Interviewer: What is the target, and where is its site?

Designer: It is a Mut7-C RNAse domain-containing protein from Methanothrix, possibly just one domain of it. The site consists mostly of strands and loops.

Interviewer: The target sequence is: MKDRYLADLMLLRLARWLRMAGHDVSNPPEGSDDSGLLEVALKEGRTLLTRDRLLARRCGKAGASCILIRSSDLDEQLRELLAAGVTLEMNPERCTLCNGILRKVEASGAYGSPGPEDADSLWRCEVCGKIYWRGTHWQGIRERLAGGGA

The starting binder, an antibody Fv, is: VH: QVQLQQSGPRLVRPSQTLSLTCAISGDSVSNVLASWSWIRQSPSRGLEWLGRTYYNSKFRNDYAVSVKSRITVNPDTSRNQFTLQLNSVTPEDTALYYCARSVWVDIFGKSKAEYYWGQGTLVTVSS VL: QSALTQPASVSGSPGQSITISCTGTSSDVGNPRVFNWYQQHPDKAPKVLLYEVSKRASGVSSRFSGSKSGNTASLTISGLQAEDQADYHCSSFTGTGTLVFGGGTKLTVL

Here is the predicted structure of the unmutated complex.
């Protein structure tokens, strides 16, 4: 099931990968401390992702949802999220940069520059306008989200 | 090679409508990968993004809040161009006006970008 | 007031490194910031140097690099050359998707 998350500053790379899996993941507000992060998570109904054990305990005492990420390695972090019940399937619903909603782009439109490899697999962020398309990296991303290679 | 050629009047009187045209060669205004913008530059205000048009099932527009009540950007597929219309101009609208093409894509993990600006058109708003 | 603040001017000597800052004045929970950098020589249109904070546009020298710390983006130019003398602009997106520019920085190469 998709959920709404707030990532602390140490997990911004993980946040991008969660957006690739279709999750709504906000970045911490500029200049926020631990109390500010907890306050935003409660106010917006977001599950806080953090590597800070003290902050995770404070979430529990405040009745807020929190996932403690123990590893600094991205692949291990993804496994920790899978174990916590987070869905990790490639799902282009969220912009990896700005967290904006991705809208599908009709593939039959005219192309003036080199077109995408698979034109019927395009998405546009409604906030920042970045176009996303299926390319040679797609399969590697799917495999990494599914728990790694091998 | 993509090129943008601007045209339009260099002098406009206050309260009139400023109209500028950006003709496109080497690409289509309906290219789903591209966004087509108007930007202006003045010594007092610097660079100021005014708005954009882009095609996604139909043409769509986004405008800067500061000009939203006065601006229209019109794509024209038959002439392969897009126009800026700015109503009710004042001397504060005096600026160097640019059109621009932006392509900004992500192949899920790899970003590519192409940016190109027209030559600029200096428009003076004066009695 | 501008949403992005840049110093009005910076200077350096050939061969030196300089840094130009661009600081956002707004915050928006859940919206990561995207910063672009532009170089503009006199009487010419701006040219994109960097997009997405640190990614170089095609044909841009590796002497240009970018970084971000908090709400401040930085453009660093190493090995300054005379042709680097120009105006430098930054841009970003607001949480509502509008594009904003900084006030610009004039770089003088002494």
């Amino acid at each position: 099931m998709k959920d709404r998350y707030l990532a602390d500053l140490m997990l911004l790379r993980l946040a991008r990968w969660l957006r690739m899996a279709g999750h709504d993941v906000s970045n911490p507000p500029e200049g926020s401390d631990d109390s500010g992060l907890l306050e935003v998570a409660l106010k917006e109904g977001r599950t806080l992702l953090t590597r800070d054990r003290l902050l995770a305990r404070r979430c529990g005492k405040a009745g807020a949802s929190c996932i403690l990420i123990r590893s600094s390695d991205l692949d291990e972090q993804l496994r920790e999220l899978l174990a916590a019940g987070v869905t990790l399937e490639m799902n282009p619903e969220r912009c990896t940069l700005c967290n904006g909603i991705l809208r599908k782009v009709e593939a039959s439109g005219a192309y003036g520059s080199p077109g995408p490899e698979d034109a019927d697999s395009l998405w546009r962020c409604e906030v920042c306008g970045k176009i996303y398309w299926r390319g040679t990296h797609w399969q590697g991303i799917r495999e990494r989200l599914a728990g790694g290679g091998a | 090679q993509v090129q943008l050629q601007q045209s339009g009047p260099r002098l406009v009187r206050p309260s009139q409508t400023l109209s500028l045209t950006c003709a496109i060669s080497g690409d289509s205004v309906s290219n789903v990968l591209a966004s087509w913008s108007w930007i202006r530059q003045s010594p007092s205000r610097g660079l100021e993004w005014l708005g954009r048009t882009y095609y996604n099932s139909k043409f769509r527009n986004d405008y800067a809040v500061s000009v939203k009540s006065r601006i229209t950007v019109n794509p024209d597929t038959s002439r392969n161009q897009f126009t800026l219309q700015l109503n009710s101009v004042t001397p504060e609208d005096t600026a160097l006006y640019y059109c621009a093409r932006s392509v900004w894509v992500d192949i899920f993990g790899k970003s590519k970008a192409e940016y190109y600006w027209g030559q600029g058109t200096l428009v003076t708003v004066s009695s | 007031q501008s949403a992005l603040t840049q110093p009005a001017s910076v200077s350096g000597s050939p061969g030196q490194s300089i840094t130009i800052s661009c600081t956002g004045t707004s915050s928006d929970v859940g919206n990561p910031r995207v910063f672009n950098w532009y170089q503009q020589h006199p009487d010419k249109a701006p040219k994109v140097l960097l997009y997405e904070v640190s990614k170089r546009a095609s044909g841009v020298s590796s002497r240009f690099s970018g970084s971000k710390s908090g709400n401040t983006a930085s453009l660093t130019i190493s090995g300054l050359q005379a042709e680097d003398q120009a105006d430098y602009h930054c841009s970003s997106f607001t949480g509502t998707g509008t594009l904003v520019f900084g006030g610009g920085t004039k770089l003088t190469v002494l």

How are its variants judged?

Designer: Structures and binding changes alike are computed, with nothing measured at the bench. Each variant is compared with the reference, the best design so far. Numbering is sequential along each chain; binder residues carry VH or VL, and the rest are the target's.

Interviewer: Would VH D106L with VL T96M strengthen the binder's grip?

Designer: No, the predicted grip weakens. In CDR-H3, VH D106 forms a salt bridge with K130, rests against Y132 and makes backbone hydrogen bonds with I131 and W133, while VL T96 only grazes V127. Leucine cannot supply that charge, a possible cause, but the variant has no reliable pose.

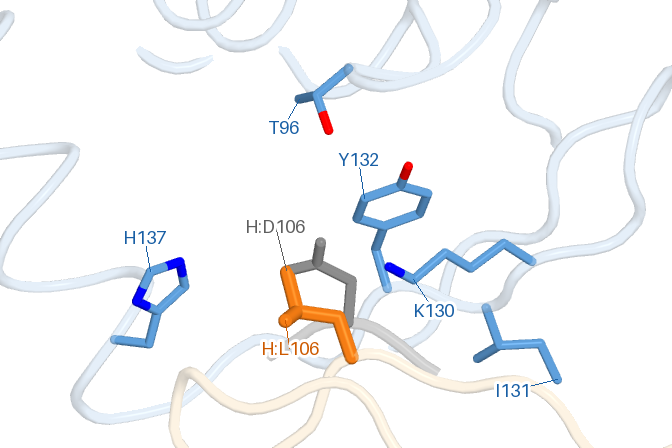
VH D106L near K130, I131 and Y132, with the old side chain gray, the new one orange and target residues blue. In every panel, a dashed line is a polar contact in that particular model; some don't hold up in repeat predictions, and the text doesn't count them.

Interviewer: What's the verdict on VH N56D with VH D106I?

Designer: Unfavourable, with much weaker predicted binding. VH N56 lies against target V105, where a charge may be hard to bury, and isoleucine gives up the salt bridge to K130. The new arrangement is uncertain, and either replacement could be responsible.

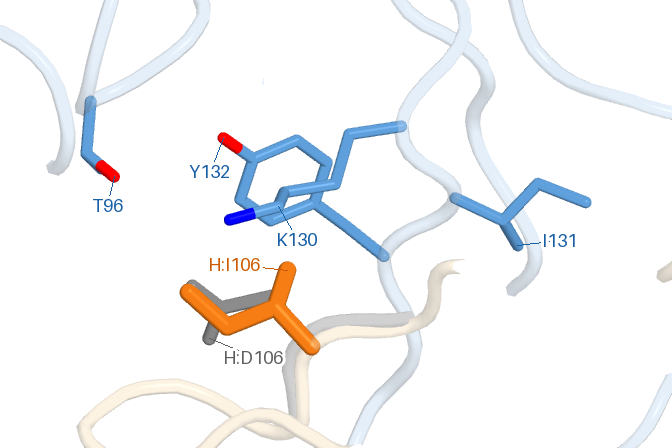
VH D106I beside K130, I131 and Y132.

Interviewer: True or false: VH G26H with VH D106N would outperform the reference.

Designer: False, it is expected to underperform. VH G26 has no steady target contact, while asparagine keeps roughly the shape of VH D106 without its charge. That hints that the charge matters, though the variant cannot be placed reliably and the histidine may contribute.

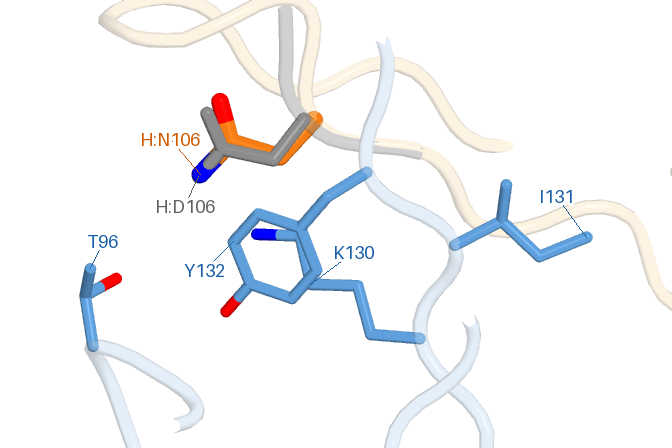
VH D106N with T96, K130 and Y132.

Interviewer: Would VH N31L with VH V105R tighten the hold?

Designer: No, the modelled hold is far weaker. VH N31 sits against Y111, and VH V105 against I131. A long, charged arginine probably suits that nonpolar contact poorly, but no dependable pose emerges to show it.

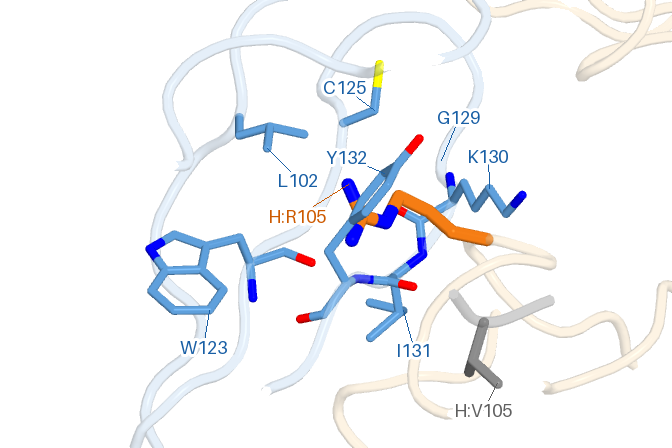
VH V105R, laid onto the earlier design's pose, near W123, I131 and Y132.

Interviewer: What's the verdict on VH V32Y with VL T96Y?

Designer: Unfavourable: computed binding drops. VH V32 in CDR-H1 nestles against target V105 and Y111, and VL T96 is at the edge of V127. The larger rings may crowd these spots, although their positions remain unresolved.

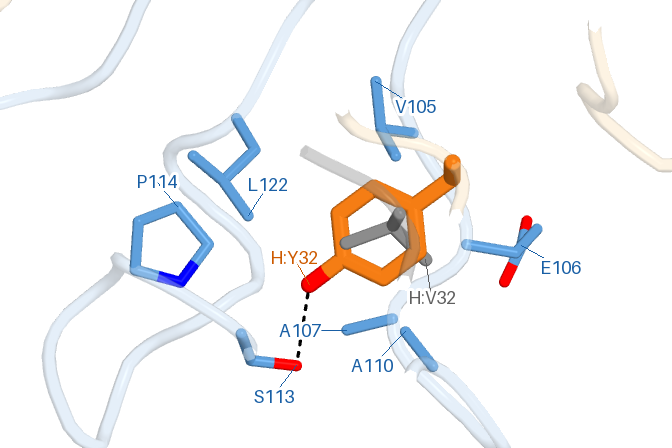
VH V32Y among target V105, A110 and L122.

Interviewer: True or false: VH F108L with VL N31Y would beat the reference.

Designer: True, it is predicted to bind better and becomes the reference. VH F108 lies among M90, P92, W123, Y132, W133 and W138; the smaller leucine keeps W133 and meets H137, adding a backbone hydrogen bond there. VL Y31 brushes N27 and C98, where asparagine has no steady contact. Elsewhere, VH N56 gains hydrogen bonds to the K104 and E106 backbones, while VH D106 loses its K130 salt bridge. The interface may settle better overall, but neither replacement earns the credit alone.

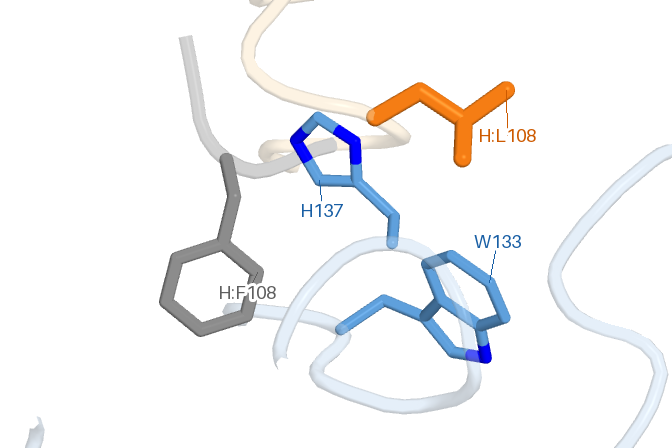
VH F108L with W133 and H137, the old binder laid onto the new pose.

Interviewer: Would VH S35Q with VH D106V strengthen the grip?

Designer: No, predicted binding falls sharply, leaving no trustworthy pose. VH S35 only skims R124. Even without the K130 bridge, VH D106 pairs with the backbones of I131 and W133, so aspartate may help hold the loop in shape. The longer glutamine could also interfere.

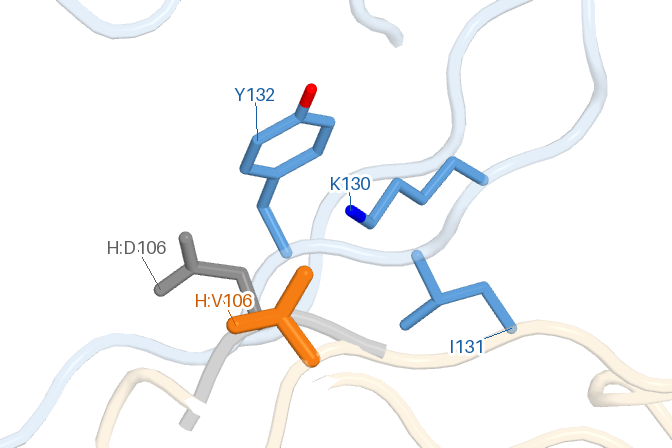
VH D106V next to K130, I131 and Y132.

Interviewer: What's the verdict on VH W104R with VL Y31N?

Designer: Unfavourable, with weaker modelled binding. VH W104 covers L97, C128 and K130. Arginine keeps the backbone bond to I131 and bonds to the C128 backbone, but loses L97 and puts a positive charge beside K130, probably a repulsion. The restored VL N31 leans on C98, and the pose shifts.

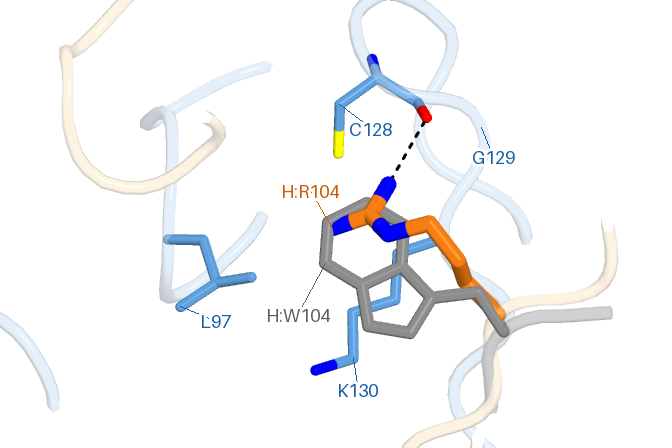
VH W104R facing L97, C128 and K130.

Interviewer: True or false: VH I107S with VL G30T would outperform the reference.

Designer: False, it is predicted to fall far short. VH I107 lightly touches P114, and VL G30 makes a backbone hydrogen bond to N99. The variant's placement is unclear, and these modest contacts don't explain so large a loss.

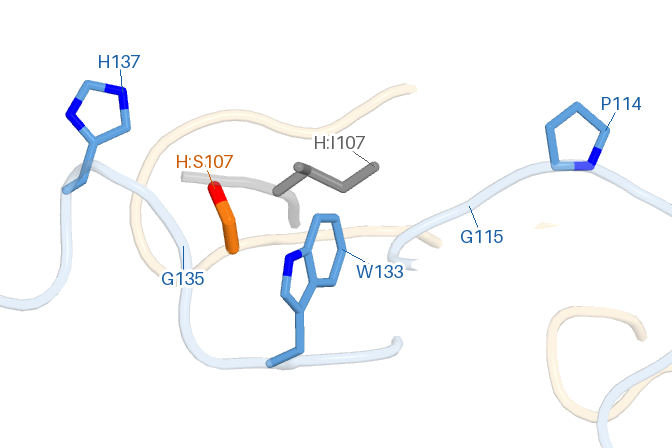
VH I107S near P114, W133 and H137.

Interviewer: Would VH Y54L with VH G109R improve binding?

Designer: No, computed binding is much weaker, with no settled pose. VH Y54 lies against R124, and leucine lacks the flat aromatic face that suits an arginine. VH G109 bonds through its backbone to H137, where a long side chain may not fit.

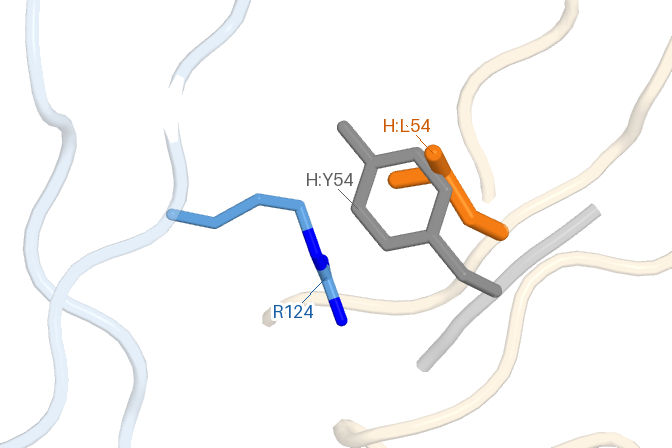
VH Y54L beside R124.

Interviewer: What's the verdict on VH N31F with VH G109I?

Designer: Unfavourable, with a large predicted loss. VH N31 only grazes Y111, while VH G109 has that bond to H137. Branched isoleucine may restrict a bend that glycine allows, though the new geometry is uncertain and phenylalanine adds bulk too.

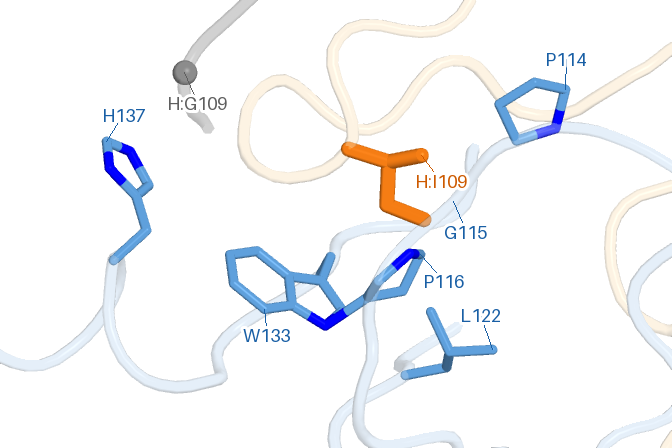
VH G109I, laid onto the earlier design's pose, near P114, W133 and H137.

Interviewer: True or false: VL Y31R with VL G95F would bind better than the reference.

Designer: False, it is expected to bind far worse. VL Y31 brushes N27 and C98, and VL G95 in CDR-L3 brushes V127. Added charge or bulk might disturb these loops, but without a reliable pose the cause stays open.

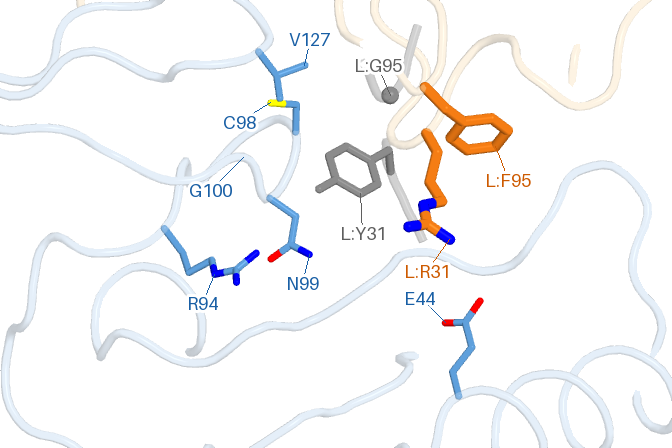
VL Y31R and VL G95F with C98, N99 and V127.

Interviewer: Would VH N31H with VH G109S strengthen the hold?

Designer: No, the modelled hold weakens greatly, and the binder cannot be placed with confidence. The contacts at stake are again Y111 and H137. A loss even with small serine suggests that glycine's flexibility matters, but all these VH G109 variants also replace another residue.

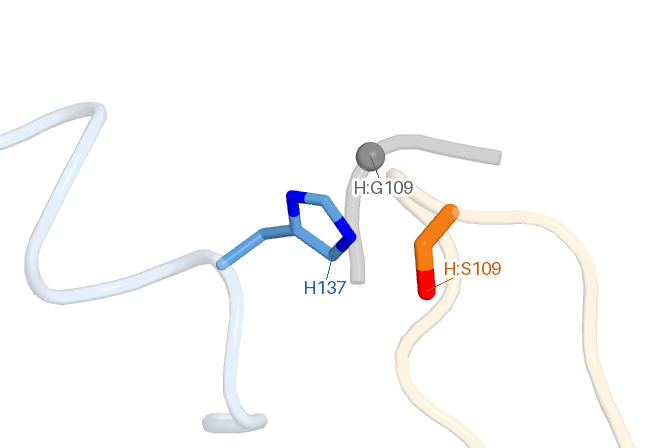
VH G109S beside H137.

Interviewer: What's the verdict on VL G30R with VL G97A?

Designer: Favourable: predicted binding improves, and this becomes the reference. VL R30 keeps the backbone bond to N99, and VL A97 presses on V127, which glycine hardly reaches. VL V29 gains backbone pairing with N27, VL Y31 settles against N99, and VH R52 bonds to the E126 backbone, although VH G109 loses its H137 bond. A methyl group plausibly suits nonpolar V127, but the replacements' effects cannot be separated.

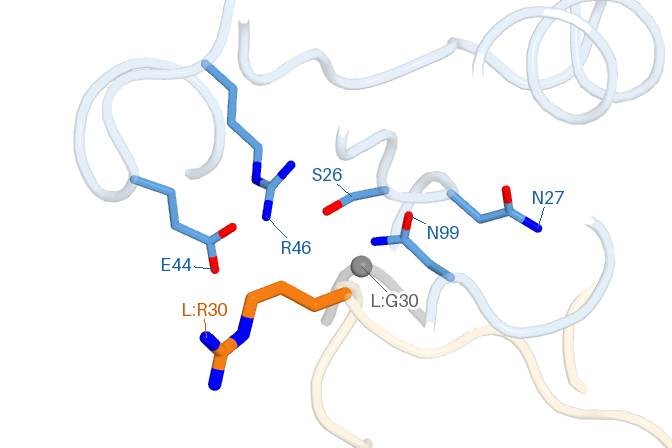
VL G30R near N27, E44 and N99.

Interviewer: True or false: VH L108N with VL T94L would outperform the reference.

Designer: False, its computed binding is far weaker. VH L108 rests on W133, whereas polar asparagine finds no steady partner. VL position 94 skims V127 either way. The pose shifts, parting VH L33 from I131 and VH Y54 from R124, which suggests a lost hydrophobic anchor.

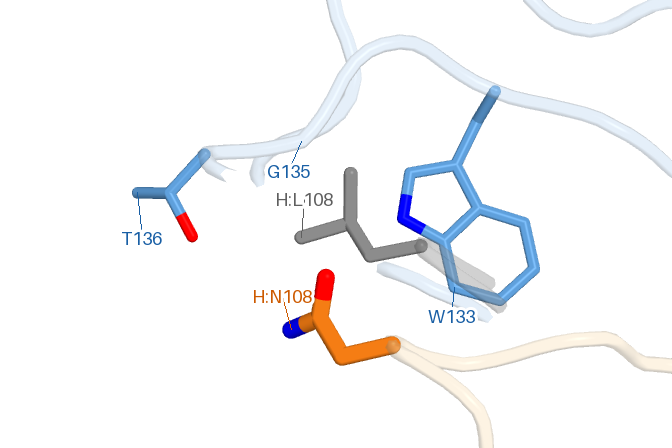
VH L108N with W133, G135 and T136, the old binder laid onto the new pose.

Interviewer: Would VL Y31L with VL V34A tighten the grip?

Designer: No, it is predicted to loosen. VL Y31 spans N99, G100 and V127, while leucine merely brushes N27; alanine loses the contact VL V34 makes with L97. In the shifted pose, VL R30 gains a salt bridge with E44 but loses its N99 bond. That bridge apparently cannot offset the lost packing.

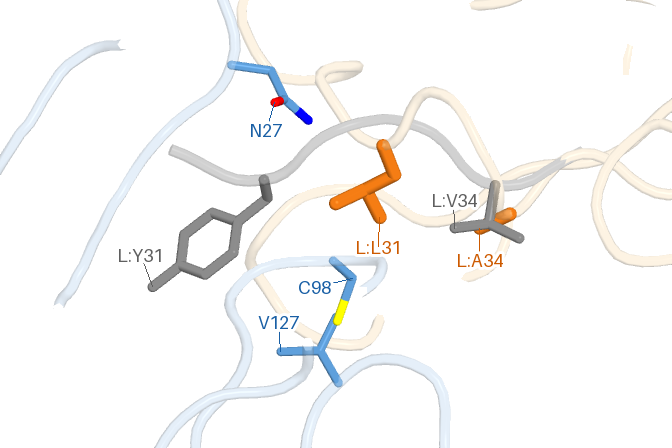
VL Y31L and VL V34A with N27, C98 and V127, the old binder laid onto the new pose.

Interviewer: What's the verdict on VH W104M with VL E52W?

Designer: Unfavourable, with much weaker modelled binding. Methionine keeps the backbone bond to I131 but loses the ring's packing against L97, C128 and K130. VL W52 touches L97 and K130 without glutamate's salt bridge, and VH S111 loses its hydrogen bond to K130. Stripping that lysine of polar partners is probably costly, as is the lost pairing of VH D106 with W133.

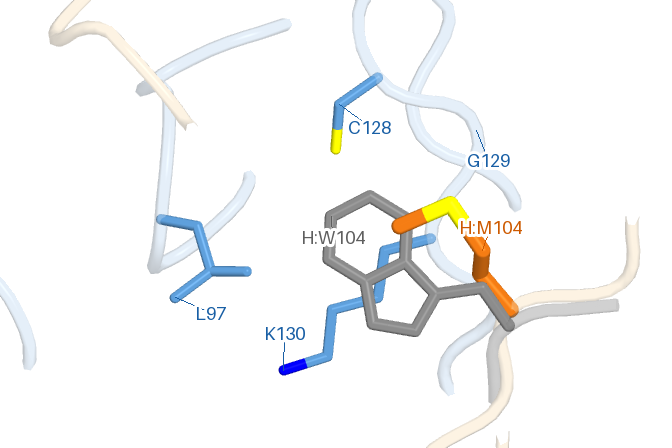
VH W104M facing L97, C128 and K130.

Interviewer: Which design is best overall?

Designer: The one carrying VH F108L with VL G30R, VL N31Y and VL G97A. It is predicted to bind far better than the start, with moderate confidence in its interface.

Its sequence is: VH: QVQLQQSGPRLVRPSQTLSLTCAISGDSVSNVLASWSWIRQSPSRGLEWLGRTYYNSKFRNDYAVSVKSRITVNPDTSRNQFTLQLNSVTPEDTALYYCARSVWVDILGKSKAEYYWGQGTLVTVSS VL: QSALTQPASVSGSPGQSITISCTGTSSDVRYPRVFNWYQQHPDKAPKVLLYEVSKRASGVSSRFSGSKSGNTASLTISGLQAEDQADYHCSSFTGTATLVFGGGTKLTVL

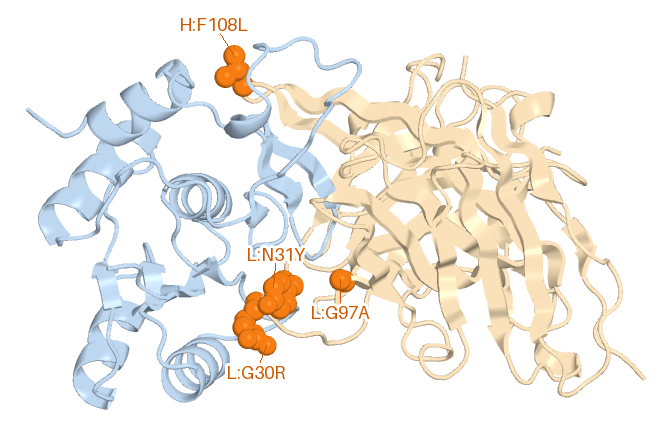
The whole final complex, target pale blue and binder pale orange, with side chains that differ from the start as orange spheres.

Interviewer: What does this target want from a binder?

Designer: The predictions favour a CDR-H3 that pairs its backbone with I131 and W133. That loop carries tryptophan at VH 104 over L97, C128 and K130, a compact nonpolar residue at VH 105, and aspartate at VH 106, which bridges to R134 in the best design. Leucine at VH 108 meets W133, followed by flexible glycine at VH 109.

Around that core, they favour an acid at VL 52 for K130, aromatic rings at VH 54 against R124 and VL 31 against N99, and small hydrophobic side chains at VL 34 and VL 97 for L97 and V127 respectively. VH R52 and VH N56 add hydrogen bonds to the target backbone.

Because the replacements come in pairs, each preference is an inference. With that caution, the predictions argue against positive charge beside K130, replacing VH D106 or VH G109, and making the hydrophobic residues of CDR-H3 polar.